Researcher: How does a small helical binder cover a surface where greasy side chains lie among acids and bases, without leaving a charge in an awkward place? The target is Dnr, a nitric oxide-responding transcriptional regulator of the Crp/Fnr family from unclassified Campylobacterota, and the binder has 76 residues.

Target sequence: MKKLTQTLTIALLVGTASGEASSYIEDYAITKEYKLLNDMRVARKQQELILKMGRELDARDVDVESLKALEGRFTQVLNGLIYGDDSLELRGTKLPAFRSKLVELKRVWGEESKLMRDSISNIDLRDEAKAKLNGLMIKMSELIELYNQSYSRFKQKSKISSIVYRHTLNSEKRHIASIL

Starting binder: SKKIYKKFLWSFFDENPEKLYEYFDVQEKFLKEEGKGEDLENLSDKTVKKADKKVNKAMKKDFDKQYKKWLKKQAQ

The two are predicted to dock like this:
């Protein structure tokens, strides 16, 4: 009885929904482009944070509160790129290629963040901490290139969808004008 | 029902990006067939709409199958 009711409900939902898939797919394509551009923007800002942390470590007397804030921000953004973060408008990723790069970055960052903290009170660690930031910058550049490649492929593949979208917009404009 | 189907498509394409690109390839195929060699940028709304109906018809079986599978998972 439960199984039959569930089957009828599923069949009804399927039978009534799929006829207009193209309009939802165009909406999805717009959202995907926006996500890719936002992820790229945020990943480039991570490079700015690395440069700022490097400058803080160059100071004779490190501004501990500034360095902690930069560390916290880098950690928050990195976690957002992996898992999502609503306050950063990040959706995360389930794609293995991106997730693999991001998880490796997170592991390297865990080592670096500890080393940076230890280098505050042990100046002999400063050169090593700065050298690891340079390694982190290289890994961020690899991630950004992966985003660039994914965006380029998406734009190439989505050209046709933009033509269909343009016709939808033009049809809507003509309909509104005909009412006036 | 349309809200639920939209949630399905978002989840499906997020997990299967190659399926989105397959859809775009099918779109191009039918636009070229309906356009009969005309520049795709200059197709009439009628031609685009006719091609779009054929795309939806061609993809319907696979999308319905995947949607049915997804609905069963949501019911668990």
């Amino acid at each position: 009885m439960k199984k039959l009711t569930q089957t009828l409900t599923i069949a009804l939902l399927v039978g009534t929904a799929s006829g207009e898939a193209s309009s939802y797919i165009e909406d999805y394509a717009i959202t995907k482009e926006y996500k890719l551009l936002n992820d790229m923007r945020v990943a480039r800002k991570q490079q700015e944070l690395i440069l700022k942390m490097g400058r803080e470590l160059d100071a004779r007397d490190v501004d501990v509160e500034s360095l902690k804030a930069l560390e916290g921000r880098f950690t928050q953004v990195l976690n957002g790129l992996i898992y999502g973060d609503d306050s950063l408008e990040l959706r995360g990723t389930k794609l293995p290629a991106f997730r693999s790069k991001l998880v490796e970055l997170k592991r390297v960052w865990g080592e670096e963040s500890k080393l940076m903290r230890d280098s505050i009170s042990n100046i002999d660690l400063r050169d090593e901490a700065k050298a690891k930031l340079n390694g982190l910058m290289i890994k961020m550049s690899e991630l950004i290139e992966l985003y660039n490649q994914s965006y380029s492929r998406f734009k190439q593949k989505s050209k046709i969808s933009s033509i269909v979208y343009r016709h939808t917009l033009n049809s809507e404009k003509r309909h509104i004008a005909s009412i006036l | 029902s349309k809200k639920i189907y939209k949630k399905f498509l978002w989840s499906f394409f997020d997990e299967n990006p190659e399926k989105l690109y397959e859809y775009f390839d099918v779109q191009e195929k039918f636009l070229k067939e309906e356009g009969k060699g005309e520049d795709l940028e200059n197709l009439s709304d009628k031609t685009v709409k006719k091609a779009d109906k054929k795309v939806n018809k061609a993809m319907k079986k696979d999308f319905d199958k995947q949607y049915k599978k997804w609905l069963k998972k949501q019911a668990q």

Modeller: It has to match shape and polarity together, using three helices against a mostly helical site. All structures and binding outcomes here are computed, and none has been checked by experiment. Each candidate carries one swap and is compared with the reference, the best design so far.

Researcher: What does D52E do in the binder's third helix?

Modeller: Predicted binding is about the same, so the starting design remains the reference. D52 hydrogen-bonds to target S22. The longer glutamate gives up that bond and reaches target V164, but its negative charge lies close to target E26. The added contact and the repulsion may offset each other.

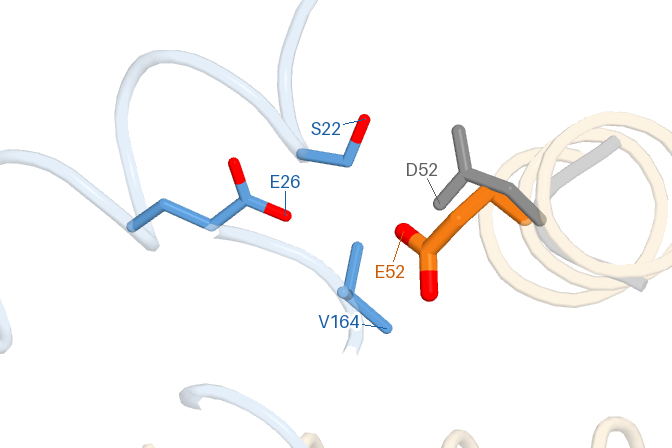
D52E beside target S22, E26 and V164, with the old side chain in gray, the new one in orange and target residues in blue, as in all the close-ups. Only one of the repeated predictions is pictured each time, with dashes for its possible hydrogen bonds; the text follows the consensus of the predictions, so the two can differ.

Researcher: And Q27V, in the second helix?

Modeller: That candidate is a poorer predicted binder. Glutamine and valine both rest against target S161, but valine cannot hydrogen-bond through its side chain and is less suited to a helix. Either could matter. Farther off, binder Y5 loses touch with target A17 and S18.

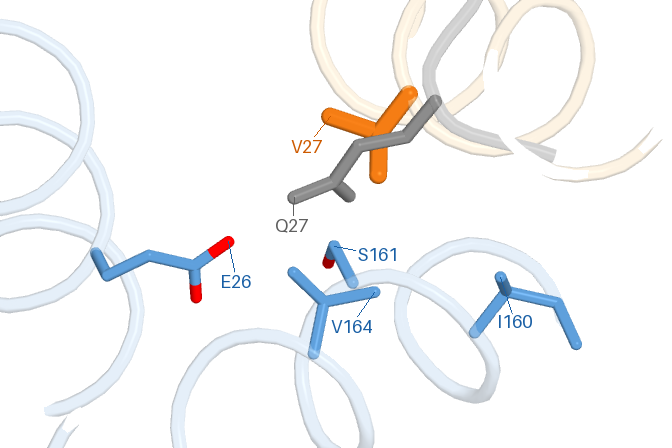
Q27V with target E26, I160, S161 and V164.

Researcher: What happens with F24H on the same helix?

Modeller: It is predicted to destabilize the complex greatly. Binder F24 lies across target K157, S158 and S161. Histidine keeps K157 and makes a hydrogen bond to S161, but loses S158. The smaller, more polar ring probably covers this patch less well, and the new bond does not appear to compensate.

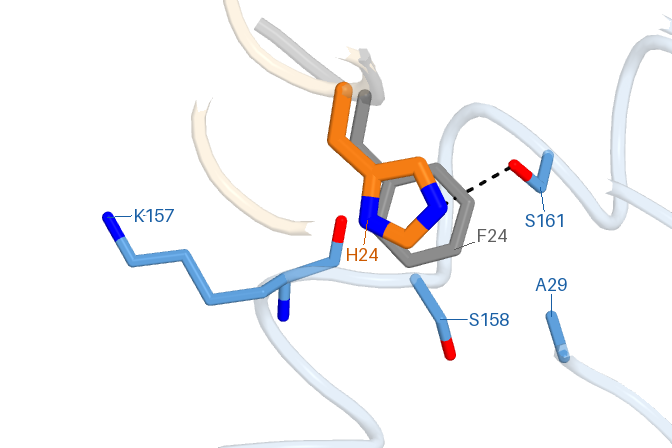
F24H with target A29, K157, S158 and S161.

Researcher: How does K68R fare, toward the end of the third helix?

Modeller: The prediction hardly moves, and lysine stays. Both side chains lean on target I10. Each has a hydrocarbon stem leading to a positive tip, so they plausibly serve this nonpolar neighbour equally well.

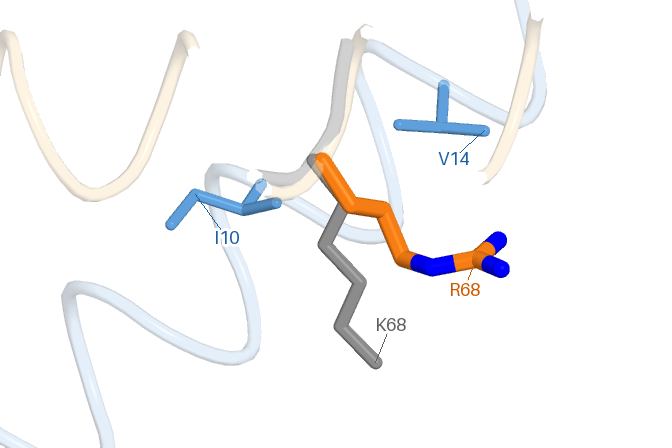
K68R with target I10 and V14.

Researcher: What about K2M, at the start of the first helix?

Modeller: It is neither a predicted gain nor a loss. Lysine forms a salt bridge with target E20 and touches target Y24. Methionine keeps the tyrosine contact and exchanges the bridge for contact with target A17. That looks like an even trade, and the reference is unchanged.

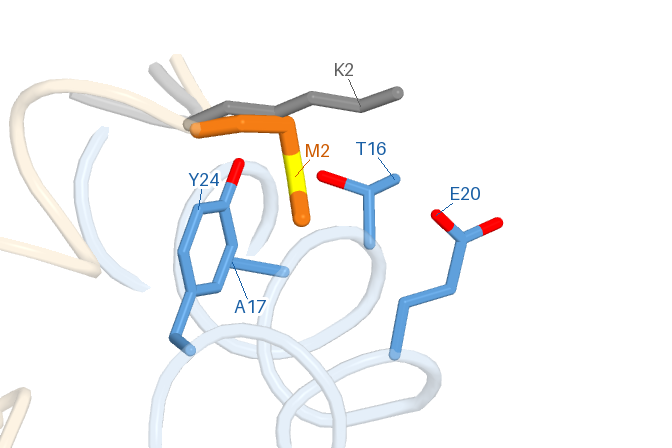
K2M with target T16, A17, E20 and Y24.

Researcher: Back on the second helix, what comes of Y21S?

Modeller: The candidate is less likely to bind, by the model. The binder's tyrosine spreads over target R153, F154 and K157, where a ring can meet both another aromatic and the long stems of basic residues. Serine only grazes K157, so lost coverage is the likely cost.

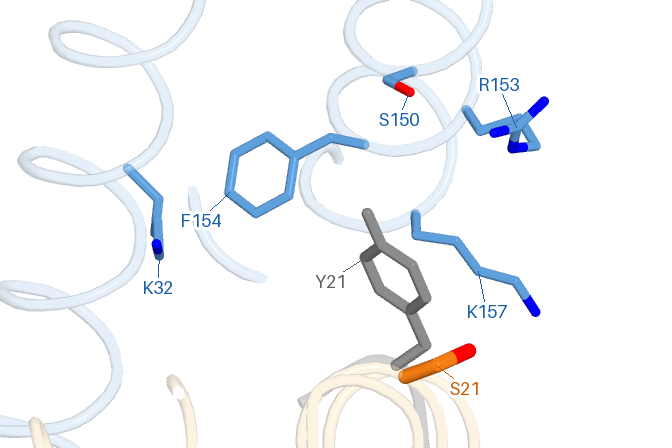
Y21S with target K32, S150, R153, F154 and K157.

Researcher: How does D52N compare?

Modeller: It is a better predicted binder and becomes the reference. Aspartate's hydrogen bond to target S22 goes, and asparagine only brushes S22 and target E26. The benefit may come from removing a negative charge near E26, which would fit glutamate's failure to help. Elsewhere, binder L31 and L40 pick up target V164 and I160, while binder E41 loses its salt bridge to target R166.

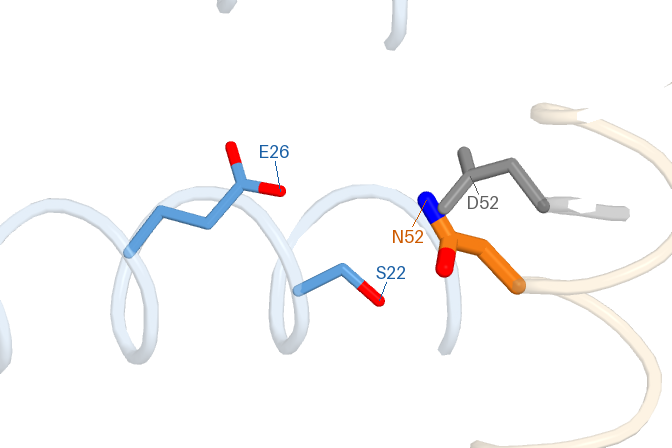
D52N with target S22 and E26.

Researcher: With N52 in place, what does V48I do in the third helix?

Modeller: Predicted binding stays level, so valine is kept. Both branched side chains sit against target V164, and isoleucine's extra carbon finds no further partner.

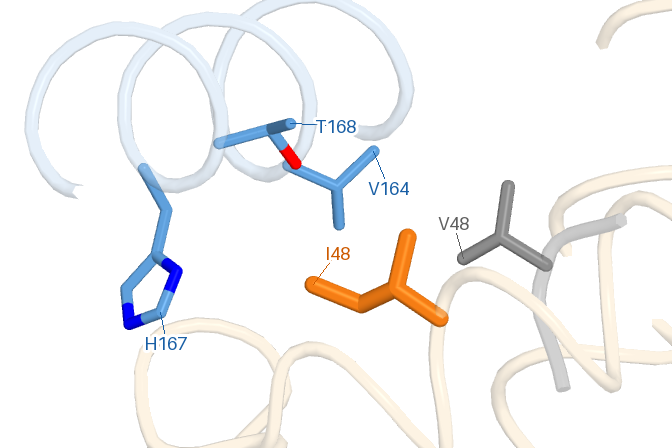
V48I with target V164, H167 and T168.

Researcher: And F63K, farther along that helix?

Modeller: That is a large predicted loss. Phenylalanine presses against target I25, whereas lysine makes only glancing contact with I25 and target A21. The swap removes a broad nonpolar face and brings a charge to a greasy patch, and both probably hurt.

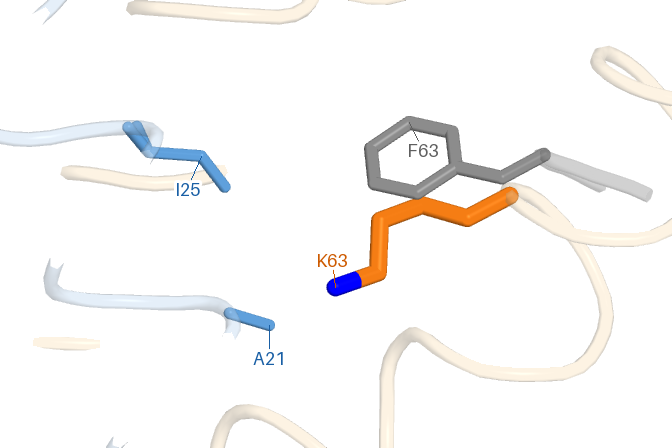
F63K with target A21 and I25.

Researcher: What is the result for Y21D?

Modeller: It is a much poorer predicted binder. Of tyrosine's partners, target R153, F154 and K157, aspartate retains only K157. An acid might seem suited to those basic neighbours, yet it forms no salt bridge. Together with the serine result, this suggests that the position needs the ring's size and reach.

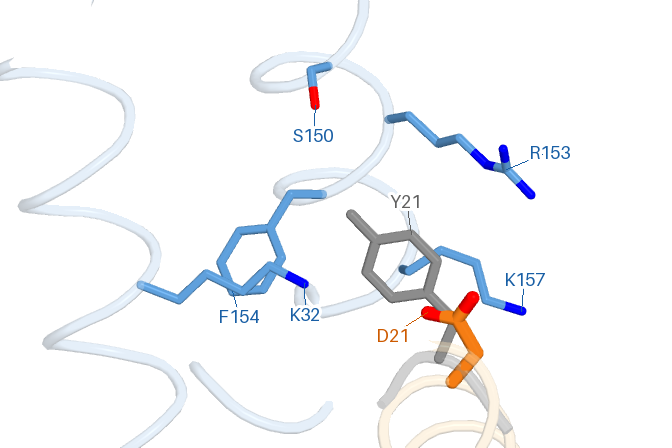
Y21D with target K32, S150, R153, F154 and K157.

Researcher: What does N56H bring to the third helix?

Modeller: It is predicted to destabilize the complex. Asparagine hydrogen-bonds to target S22, while histidine lies against S22 and target A21 without that bond. The compact amide seems to offer a bonding geometry that the ring cannot reproduce.

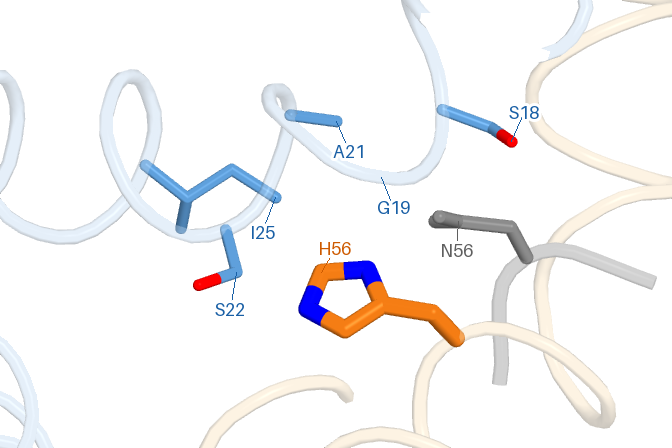
N56H with target S18, G19, A21, S22 and I25.

Researcher: How about F24Y?

Modeller: The model finds it about as likely to bind as the reference, which keeps phenylalanine. Tyrosine preserves the contacts with target K157, S158 and S161. It loses target F154, but binder L20 takes up that contact. Set beside histidine, this suggests that a full six-membered ring matters here and an added hydroxyl is tolerated.

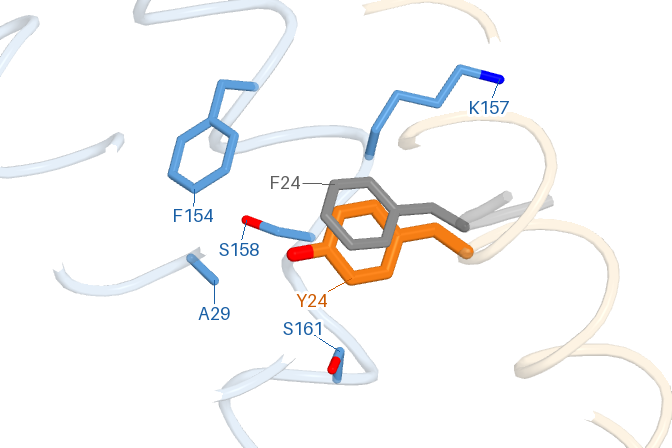
F24Y with target A29, F154, K157, S158 and S161.

Researcher: What happens with P17D, where the second helix begins?

Modeller: This candidate is more likely to bind, by the model, and takes over as the reference, with N52 retained. Proline touches target L95. Aspartate keeps that contact and adds a salt bridge to target K32, a plausible source of the gain. New hydrogen bonds also appear from binder Q27 to target E26 and from binder N56 to the backbone of target G19.

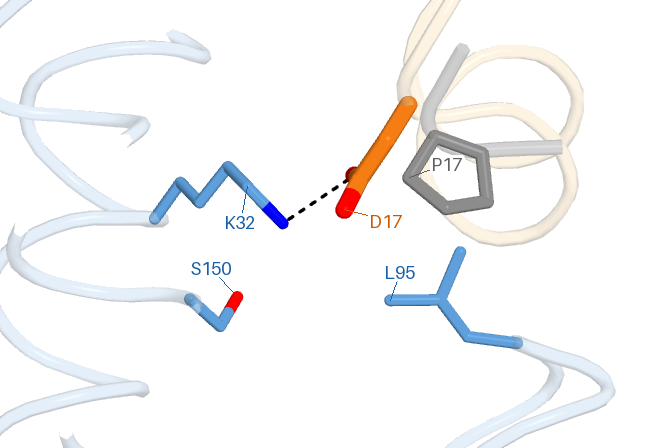
P17D with target K32, L95 and S150.

Researcher: And D64E, in the third helix?

Modeller: There is no clear predicted change, so aspartate stays. It touches target V14 and hydrogen-bonds to target S18, and glutamate keeps only the V14 contact. That particular bond appears dispensable.

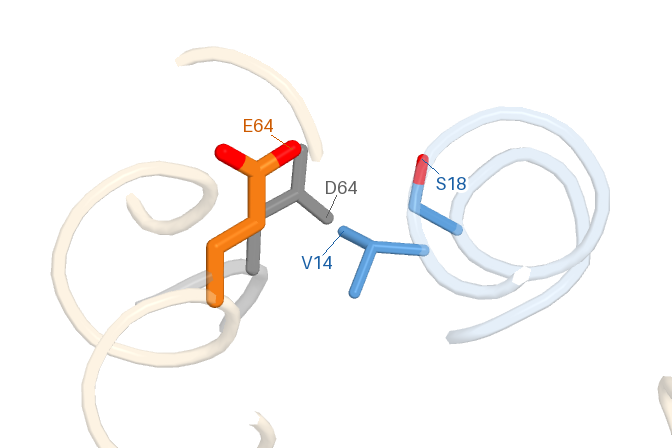
D64E with target V14 and S18.

Researcher: What does V48I do now that the reference also carries D17?

Modeller: Again it leaves predicted binding essentially unchanged and is not carried forward. Either residue meets target V164, so the extra bulk seems to add little in both backgrounds.

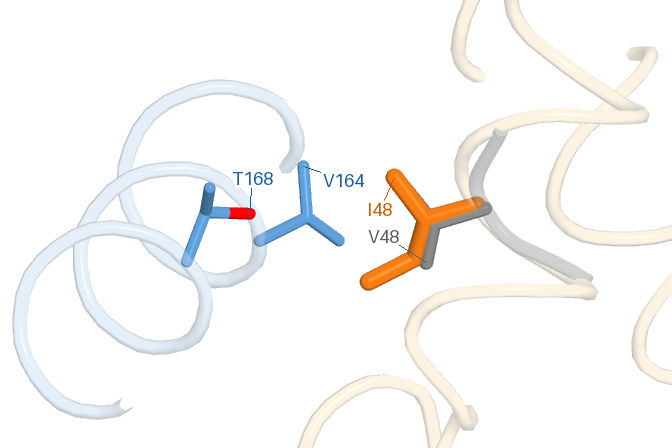
V48I in the D17 background, with target V164 and T168.

Researcher: What about Y67F, in the third helix?

Modeller: The two designs are comparable predicted binders, and tyrosine remains. It rests against target V14, while phenylalanine has no consistent contact with the target. The contacts do not explain why that costs nothing, though the position may simply contribute little.

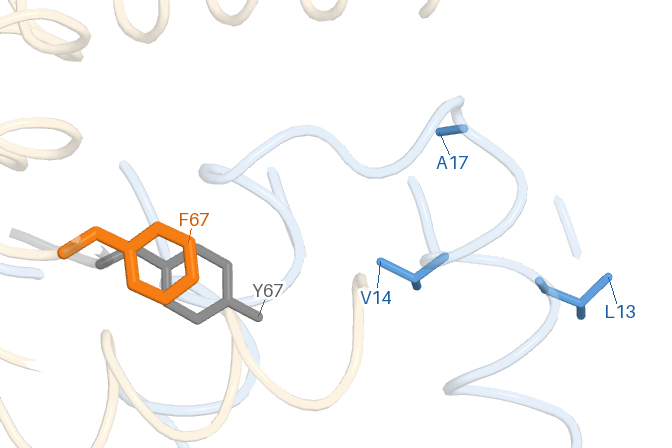
Y67F with target L13, V14 and A17.

Researcher: Which design comes out best overall?

Modeller: The one carrying D52N and P17D. It is a far better predicted binder than the start, and its modelled interface is confident.

Final binder: SKKIYKKFLWSFFDENDEKLYEYFDVQEKFLKEEGKGEDLENLSDKTVKKANKKVNKAMKKDFDKQYKKWLKKQAQ

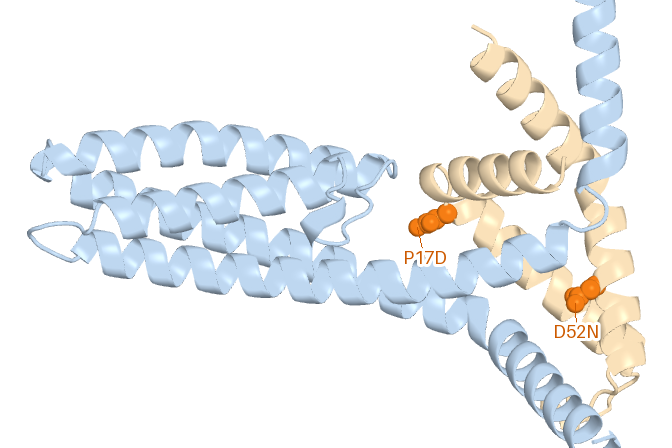
The whole final complex, with the target in pale blue, the binder in pale orange and the side chains that differ from the start as orange spheres.

Researcher: So what does this target want from a binder?

Modeller: The predictions favor large aromatic side chains at three binder positions: Y21 over target R153, F154 and K157; phenylalanine or tyrosine at 24 along target K157, S158 and S161; and F63 against target A21 and I25. Binder Y5, W10 and F13 also cover the stretch around target Y24 and Y28, though no swap tests them.

Around those rings, the predictions favor carefully placed polar groups: an aspartate at binder 17 to pair with target K32, a neutral asparagine at 52 near target E26, an asparagine at 56 to bond with target S22, and glutamine over valine at 27. Binder positions 2, 48, 64, 67 and 68 accept the swaps tried with little predicted effect.

What they disfavor is replacing the three key rings with small, polar or charged residues, putting histidine at 56, or keeping an acid at 52. An added charge looks useful where it reaches a partner while preserving the existing contact, as at 17, and costly where it displaces a ring, as at 21 and 63.